Q: A lone tryptophan marks the binding site on this target, an HTH marR-type domain-containing protein from Phyllobacterium myrsinacearum.

The target reads: MPHHLDSHHAHSNLLEFAKETDRAQRRYENFLQHELTRCGIFNLAPAHFQILVAITAAGSTVKNLAANSGVHGSNLSYYLKHLEKHDYILRANVRDDQRYLFIKQTRKAKALIANLSRDAARRVEAAWNELEDKDKNALHDVLVKISLSLAATLPPRNA

The starting 69-residue minibinder reads: MTKEEMEEELNRRMGALAGFLIILIFDLMIKEQGKKVDDMTDEEIEEELDKASEIFFGAMDAMREAIRS

Computed backbone of the complex, before any changes:
Amino acid sequence: MPHHLDSHHAHSNLLEFAKETDRAQRRYENFLQHELTRCGIFNLAPAHFQILVAITAAGSTVKNLAANSGVHGSNLSYYLKHLEKHDYILRANVRDDQRYLFIKQTRKAKALIANLSRDAARRVEAAWNELEDKDKNALHDVLVKISLSLAATLPPRNA
Amino acid sequence: MTKEEMEEELNRRMGALAGFLIILIFDLMIKEQGKKVDDMTDEEIEEELDKASEIFFGAMDAMREAIRS
Repeated sequence: MPHHLDSHHAHSNLLEFAKETDRAQRRYENFLQHELTRCGIFNLAPAHFQILVAITAAGSTVKNLAANSGVHGSNLSYYLKHLEKHDYILRANVRDDQRYLFIKQTRKAKALIANLSRDAARRVEAAWNELEDKDKNALHDVLVKISLSLAATLPPRNA
Repeated sequence: MTKEEMEEELNRRMGALAGFLIILIFDLMIKEQGKKVDDMTDEEIEEELDKASEIFFGAMDAMREAIRS
């Protein structure tokens, strides 16, 4: 059998995938900016919203929030101060120990996230309905396979 | 590229898209349930978004673990 073969083709596909994620990021940030403006919210940037959605239901440490938000760590402190000032987050700690701070969404933040996510879901649904059936089926299969792969990443240990 | 640089790049790219990807997971989840977002209360949307968020960030944790190993 000849030597293998498809490094050039695989490299080209990965480059195109990376370019598409950059485009998707820019388009999503533009969408967020437009939606915040439409809602009359002029004191938040897309980065603030990215931080809000990275906060888990139980709350997040600042370290985990930096990893999950995509916001550069040196900027995260300034964004968190701004979000706290405008009542989008609160800091919770163990009663006697300020070193164990957890960041939690406020009710105001949850309402904003639900509202913008409803608007985003409507746009996703409209775009979905305009796809041809072959493309819908292909995308659905990919998302299902990824979802099933995620369920399999932590198999039970066998004795 | 070092493992630290790979993890930082993963965090940057996937974190910036987290909200969008969580919405895609959310939309798939409610479609599988036969629901439309316009028929859901804010509380129902919040609950399903929390589940979608757990799926997404669980996947990121798995990818970070794979990079570290």

How are mutations judged?

A: Every structure and effect comes from comparing computed models, not from measurement. Each design is built on the best so far, the reference, and compared with it. Mutated residues are the binder's, and the partners they touch are the target's.

Q: Helix 1's L17 rests on T21, A24 and Q25, while D27 sits near E125. Does L17->K/D27->Y improve affinity?

A: Yes, predicted affinity improves, and this becomes the reference. K17 forms a salt bridge with D22 and a hydrogen bond with T21, while Y27 lies against V124, E125 and W128. Pairing opposite charges and replacing a repelled acid with a ring may both help.

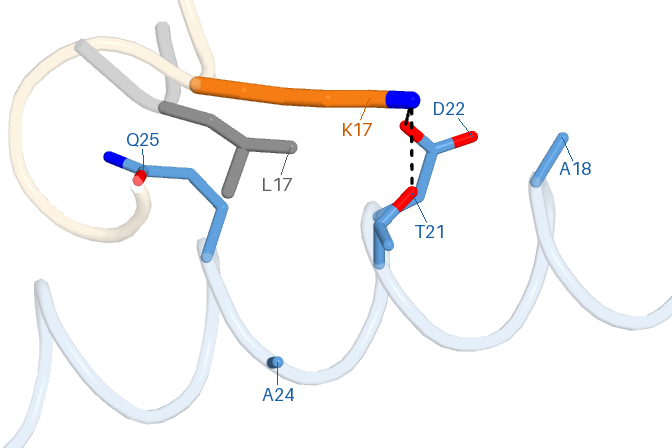
L17->K near target T21, D22 and Q25, with the old side chain gray, the new orange and target residues blue. The close-ups each come from a single predicted structure, whose polar contacts are dashed; the description keeps to bonds found in a majority of the models.

Q: In helix 2, I45 contacts A114 and R118, and M60 grazes A67 and N68. Does I45->V/M60->R leave binding better or worse?

A: Far worse, as modelled. V45 keeps its partners and R60 hydrogen-bonds to N68 and the A67 backbone, but binder R13 and F57 lose contacts. Arginine may be hard to accommodate here.

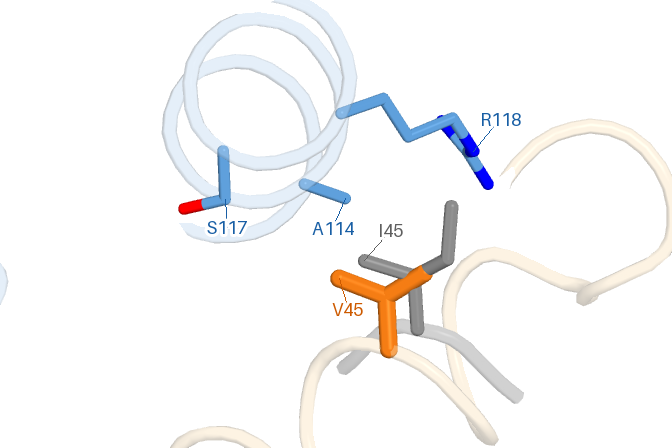
I45->V beside target A114, S117 and R118.

Q: Helix 1's A18 brushes Q25 and V53, and E32 just reaches H140. Does A18->F/E32->D outperform the reference?

A: No, it is predicted to underperform badly. F18 meets Q50, A54 and S69, while D32 has no lasting partner. The bulky ring may unsettle the helix.

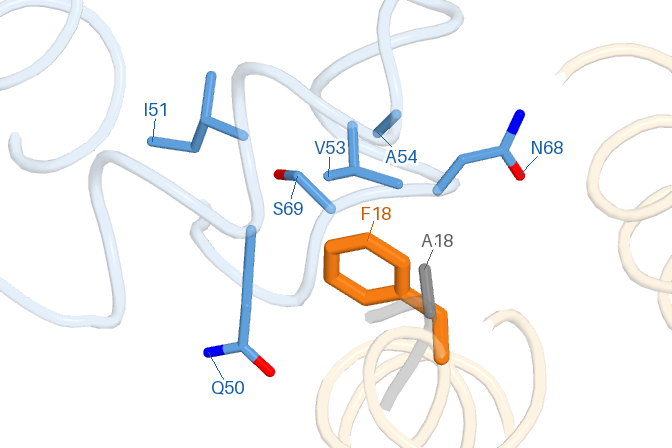
A18->F among target Q50, A54 and S69.

Q: In helix 1, N11 touches A67, and G19 skims Q25, Y28 and V53. Is binding better after N11->V/G19->I?

A: No, the prediction is far worse, and the binder cannot be placed reliably. Isoleucine might crowd the site, but there are no dependable contacts to confirm that.

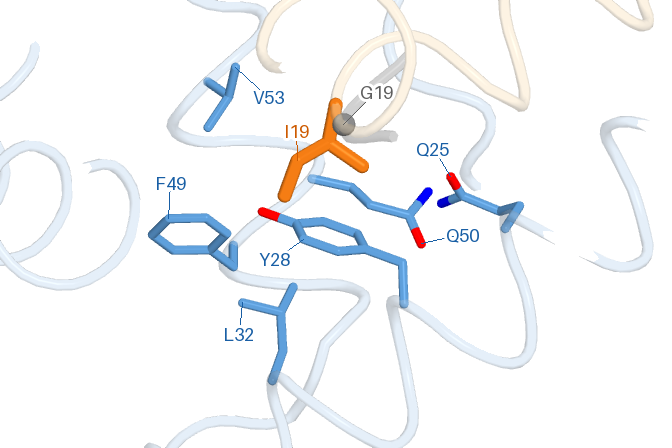
G19->I near target Q25, Y28 and V53.

Q: Helix 1's I23 nestles against Y28, S117 and A120, and helix 2's D50 grazes A57. Could you tell me whether I23->V/D50->K improves affinity?

A: Predicted affinity drops sharply. K50 rests on A57, but V23 keeps only Y28, suggesting that valine is too short to span this pocket.

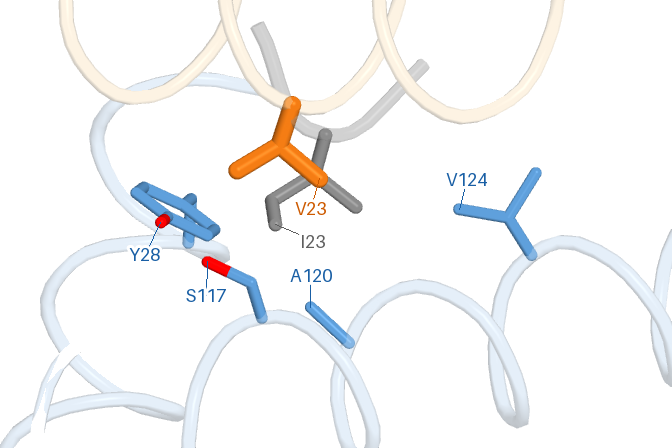
I23->V among target Y28, S117 and A120.

Q: I45 lies on A114 and R118, and its neighbour E46 pairs with R107. Is I45->Y/E46->Y better or worse?

A: Much worse in the model. Both tyrosines pack against the target and hydrogen-bond to its backbone, but binder F20 loses Q25. Two large rings may disturb the fit elsewhere.

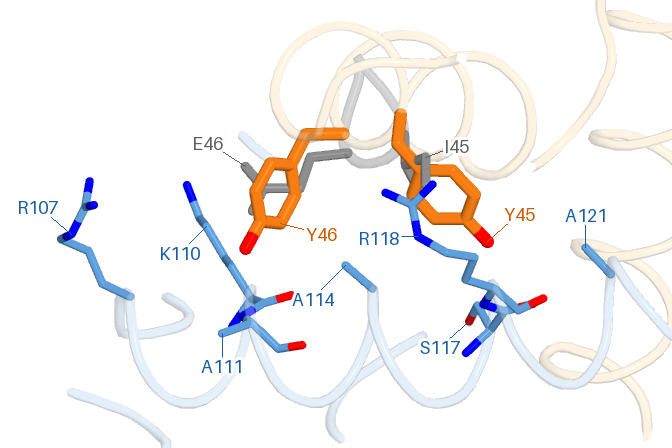
I45->Y/E46->Y along target K110, A114 and R118.

Q: In helix 2, L49 touches S117, while I55 has no stable partner. Is it fair to say L49->I/I55->L outperforms the reference?

A: No, it is computed to underperform. I49 still touches S117 and L55 stays unengaged. Binder K17 loses its T21 hydrogen bond, but the contacts explain little.

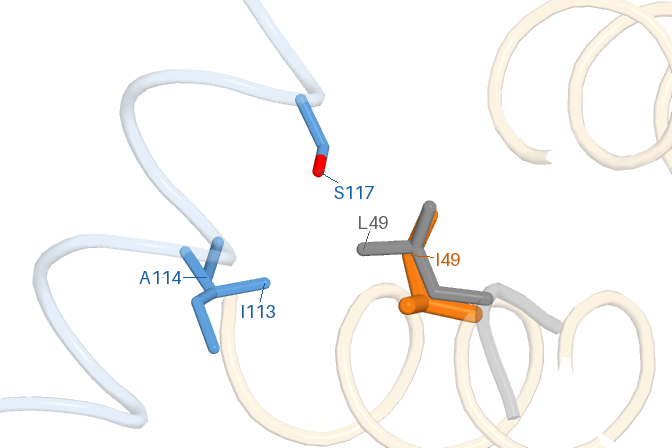
L49->I near target I113, A114 and S117.

Q: Helix 1's F20 sits against A24, Q25 and Y28, and M60 skims A67 and N68. Is binding better after F20->Y/M60->R?

A: No, predicted binding is far worse. Y20 keeps the ring's contacts and R60 bonds to A67 and N68. Both designs with R60 lose binder R13's salt bridge to D22, which casts suspicion on the new arginine without isolating it.

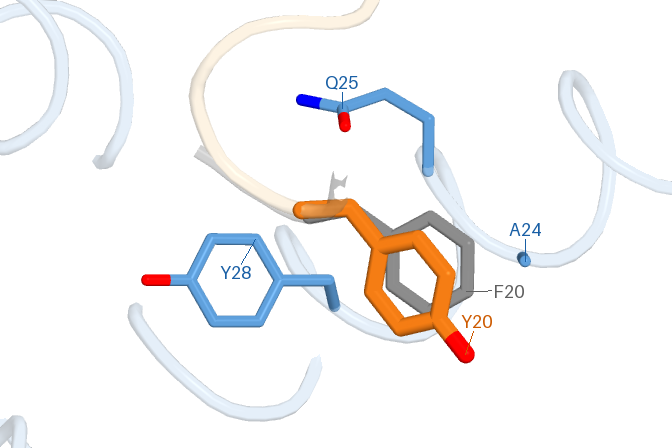
F20->Y against target A24, Q25 and Y28.

Q: Y27 covers V124, E125 and W128, and adjacent L28 touches W128 and L143. Does Y27->M/L28->E improve affinity?

A: No, modelled affinity drops. M27 trades W128 for A121, and E28 finds no steady partner. This largely nonpolar patch probably prefers a ring and an uncharged neighbour.

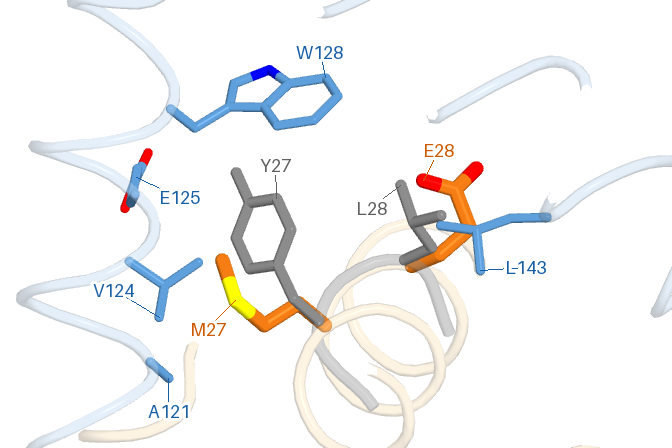
Y27->M/L28->E near target V124, W128 and L143.

Q: N11 rests on A67, and K36 in the loop holds nothing steadily. Does N11->S/K36->M bind better or worse?

A: Worse, by prediction. S11 hardly reaches A67 and M36 remains free. Serine may be too small to keep asparagine's contact.

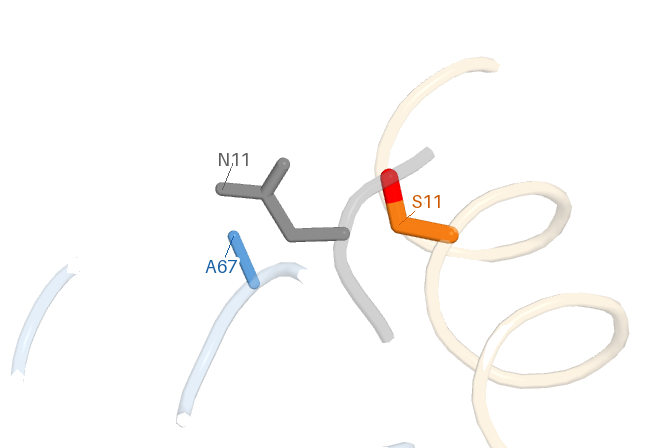
N11->S beside target A67.

Q: K17 engages T21, D22 and Q25, while helix 2's F57 lies on A54 and N68. Does K17->R/F57->V outperform the reference?

A: No, its predicted binding falls far short. R17 keeps only the D22 salt bridge, binder R13 loses its own, and V57 touches T56 instead. Keeping charge and nonpolar character apparently cannot replace shape.

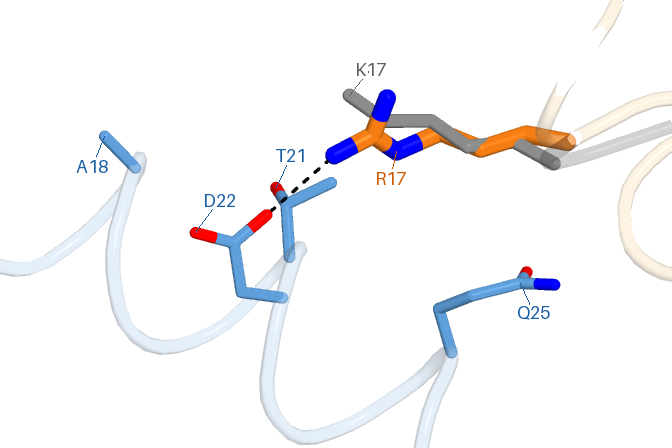
K17->R near target T21, D22 and Q25.

Q: In helix 1, L24 touches V124 and K31 leans on W128. Is binding better after L24->Y/K31->E?

A: No, it is expected to be worse. Y24 retains V124 and E31 hydrogen-bonds to W128, but binder K17 and F20 lose hydrogen bonds. The larger ring or the reversed charge could be responsible.

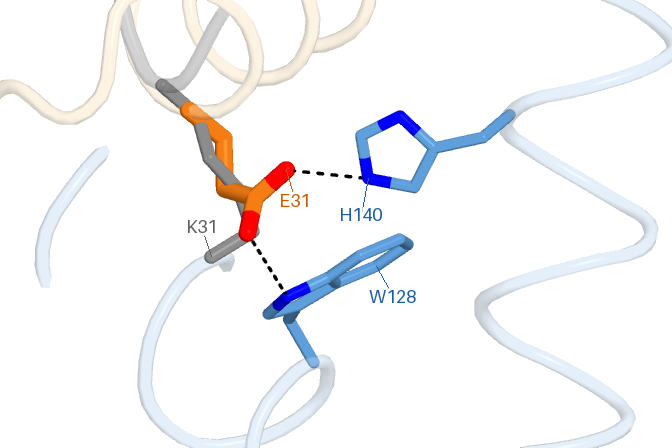
K31->E near target W128 and H140.

Q: N11 contacts A67, and E46 forms a salt bridge with R107. Could you tell me whether N11->D/E46->L improves affinity?

A: Computed affinity drops. L46 settles against K110 and I113, while D11 lets go of A67. Every replacement of N11 so far accompanies a decline, so that contact may matter.

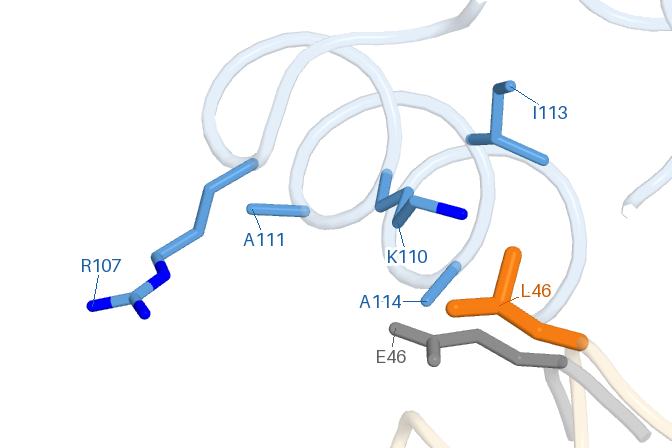
E46->L near target R107, K110 and I113.

Q: With K31 on W128 and E46 paired with R107, does K31->S/E46->S leave binding better or worse?

A: Neither; predicted binding looks about equal, and the reference stays. S31 has no lasting contact and S46 only brushes K110 and A114. Both original contacts seem dispensable, so earlier losses probably reflect the incoming side chains or accompanying mutations.

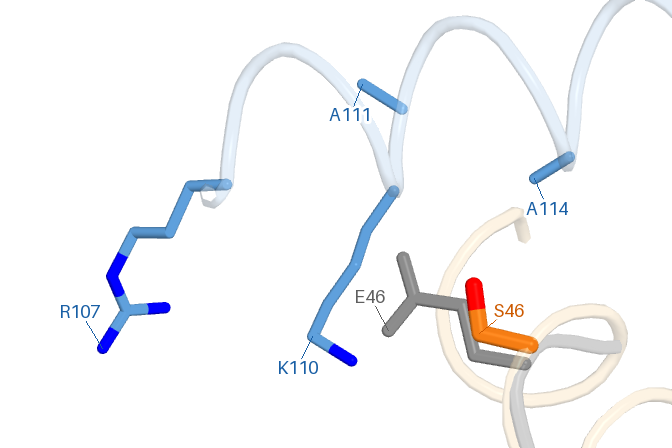
E46->S near target R107, K110 and A114.

Q: Helix 1's A16 makes a backbone hydrogen bond to Q25, and D50 skims A57. Does A16->E/D50->E outperform the reference?

A: No, modelled performance is on par, so neither mutation is kept. E16 retains the backbone bond but approaches the like-charged E29, while E50 rests on A57. Small gains and costs may cancel.

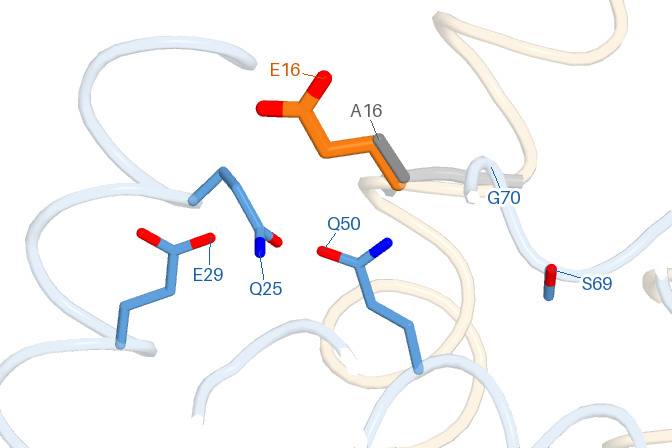
A16->E near target Q25 and E29.

Q: Helix 1's G15 grazes N68, S69 and G70, while Y27 covers V124, E125 and W128. Is binding better after G15->H/Y27->N?

A: No, it is predicted to be worse. The binder shifts, H15 hydrogen-bonds to N68, and N27 merely brushes A121. Added bulk at 15 and the missing ring at 27 are both plausible causes.

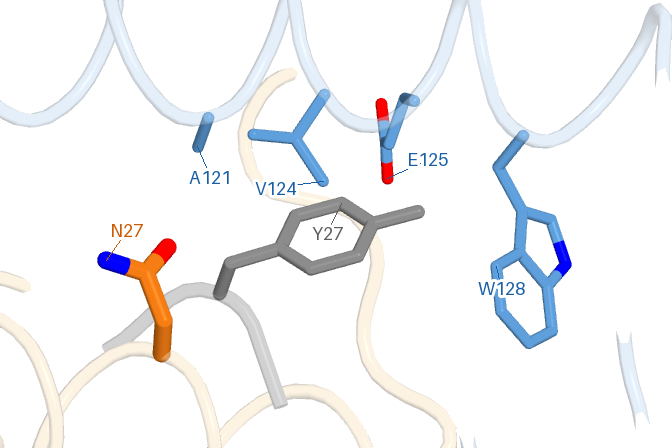
Y27->N near target A121, V124 and W128.

Q: F20 contacts A24, Q25 and Y28, and the loop's T41 just reaches R118. Does F20->Y/T41->W improve affinity?

A: No, predicted affinity drops steeply. Y20 keeps A24 and Y28 but loses Q25, and W41 finds no stable partner. Both Y20 designs fare badly, hinting that a hydroxyl is unwelcome here, though neither tests it alone.

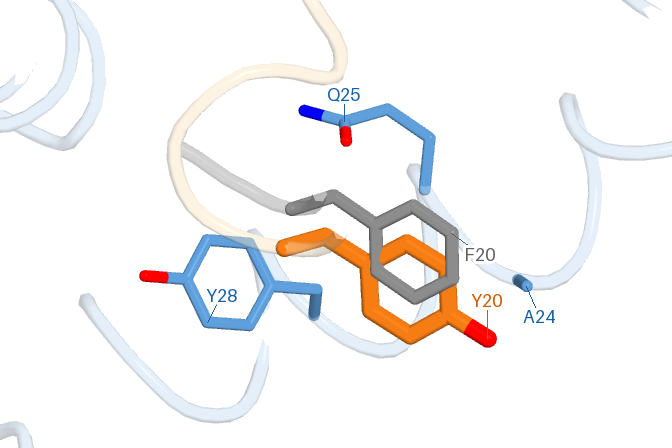
F20->Y beside target A24, Q25 and Y28.

Q: A16 has its backbone bond to Q25, and helix 2's A59 touches L150. Is A16->T/A59->I better or worse?

A: Worse, as computed. I59 still meets L150, but T16 loses the bond, and binder F20 also parts from Q25. Threonine's branching near the backbone may suit this helix poorly.

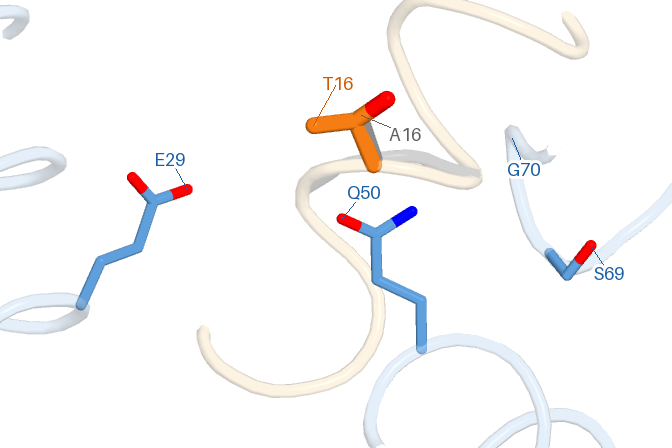
A16->T near target E29, Q50 and S69.

Q: G19 lightly touches Q25, Y28 and V53, and Y27 lies on V124, E125 and W128. Does G19->P/Y27->F outperform the reference?

A: Yes, it is predicted to, and it becomes the reference. P19 fits against Q50 and V53, F27 keeps tyrosine's partners, and binder M6 gains H8 and H11. Proline often strains a helix, but its compact ring may fill a gap here, and the hydroxyl at 27 seems unnecessary. Neither mutation can take sole credit.

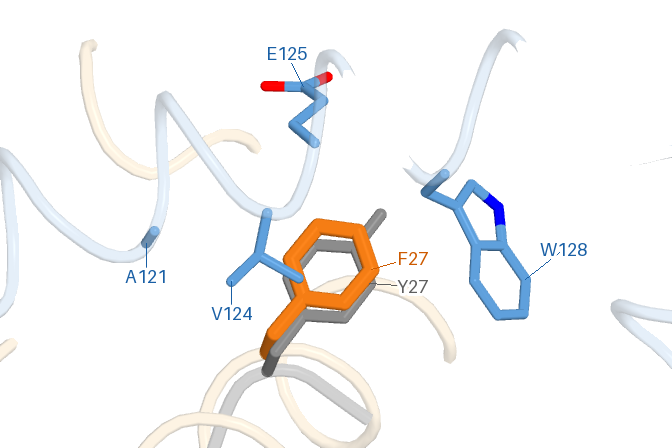
Y27->F against target V124, E125 and W128.

Q: Which design is best overall?

A: The one carrying L17->K/G19->P/D27->F, which has a confidently modelled interface and is predicted to bind better than the start.

Its sequence is: MTKEEMEEELNRRMGAKAPFLIILIFFLMIKEQGKKVDDMTDEEIEEELDKASEIFFGAMDAMREAIRS

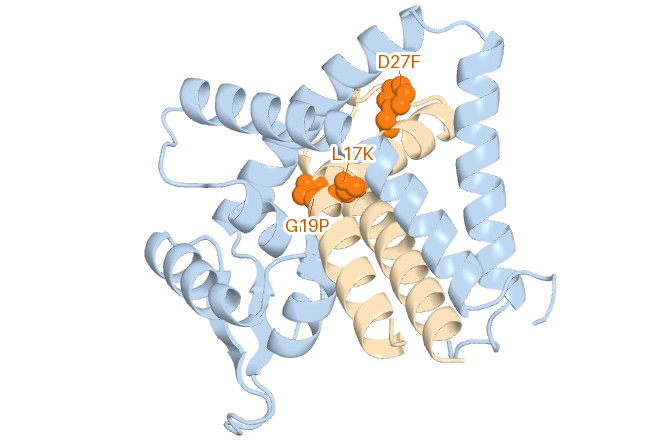
The final complex, with the target pale blue, the binder pale orange and side chains that differ from the start as orange spheres.

Q: So what does this target want from a binder?

A: The mutations come in pairs, so single-position preferences are inferences. On helix 1, the predictions favor R13 and K17 facing target D22, a compact proline at 19 against V53, phenylalanine at 20 on A24 and Y28, and isoleucine at 23 reaching S117 and A120. They also favor an aromatic ring at 27 against V124 and W128, a nonpolar L28 beside it, and keeping N11 on A67. On helix 2, they favor retaining the nonpolar I45, L49 and F57.

They disfavor acids at binder positions 27 and 28, bulky residues at 15 and 18, isoleucine at 19, tyrosine at 20, arginine at 60, and shorter side chains at 23, 45 and 57. New local contacts often come with a poorer prediction, so the fit of the whole interface seems to matter most.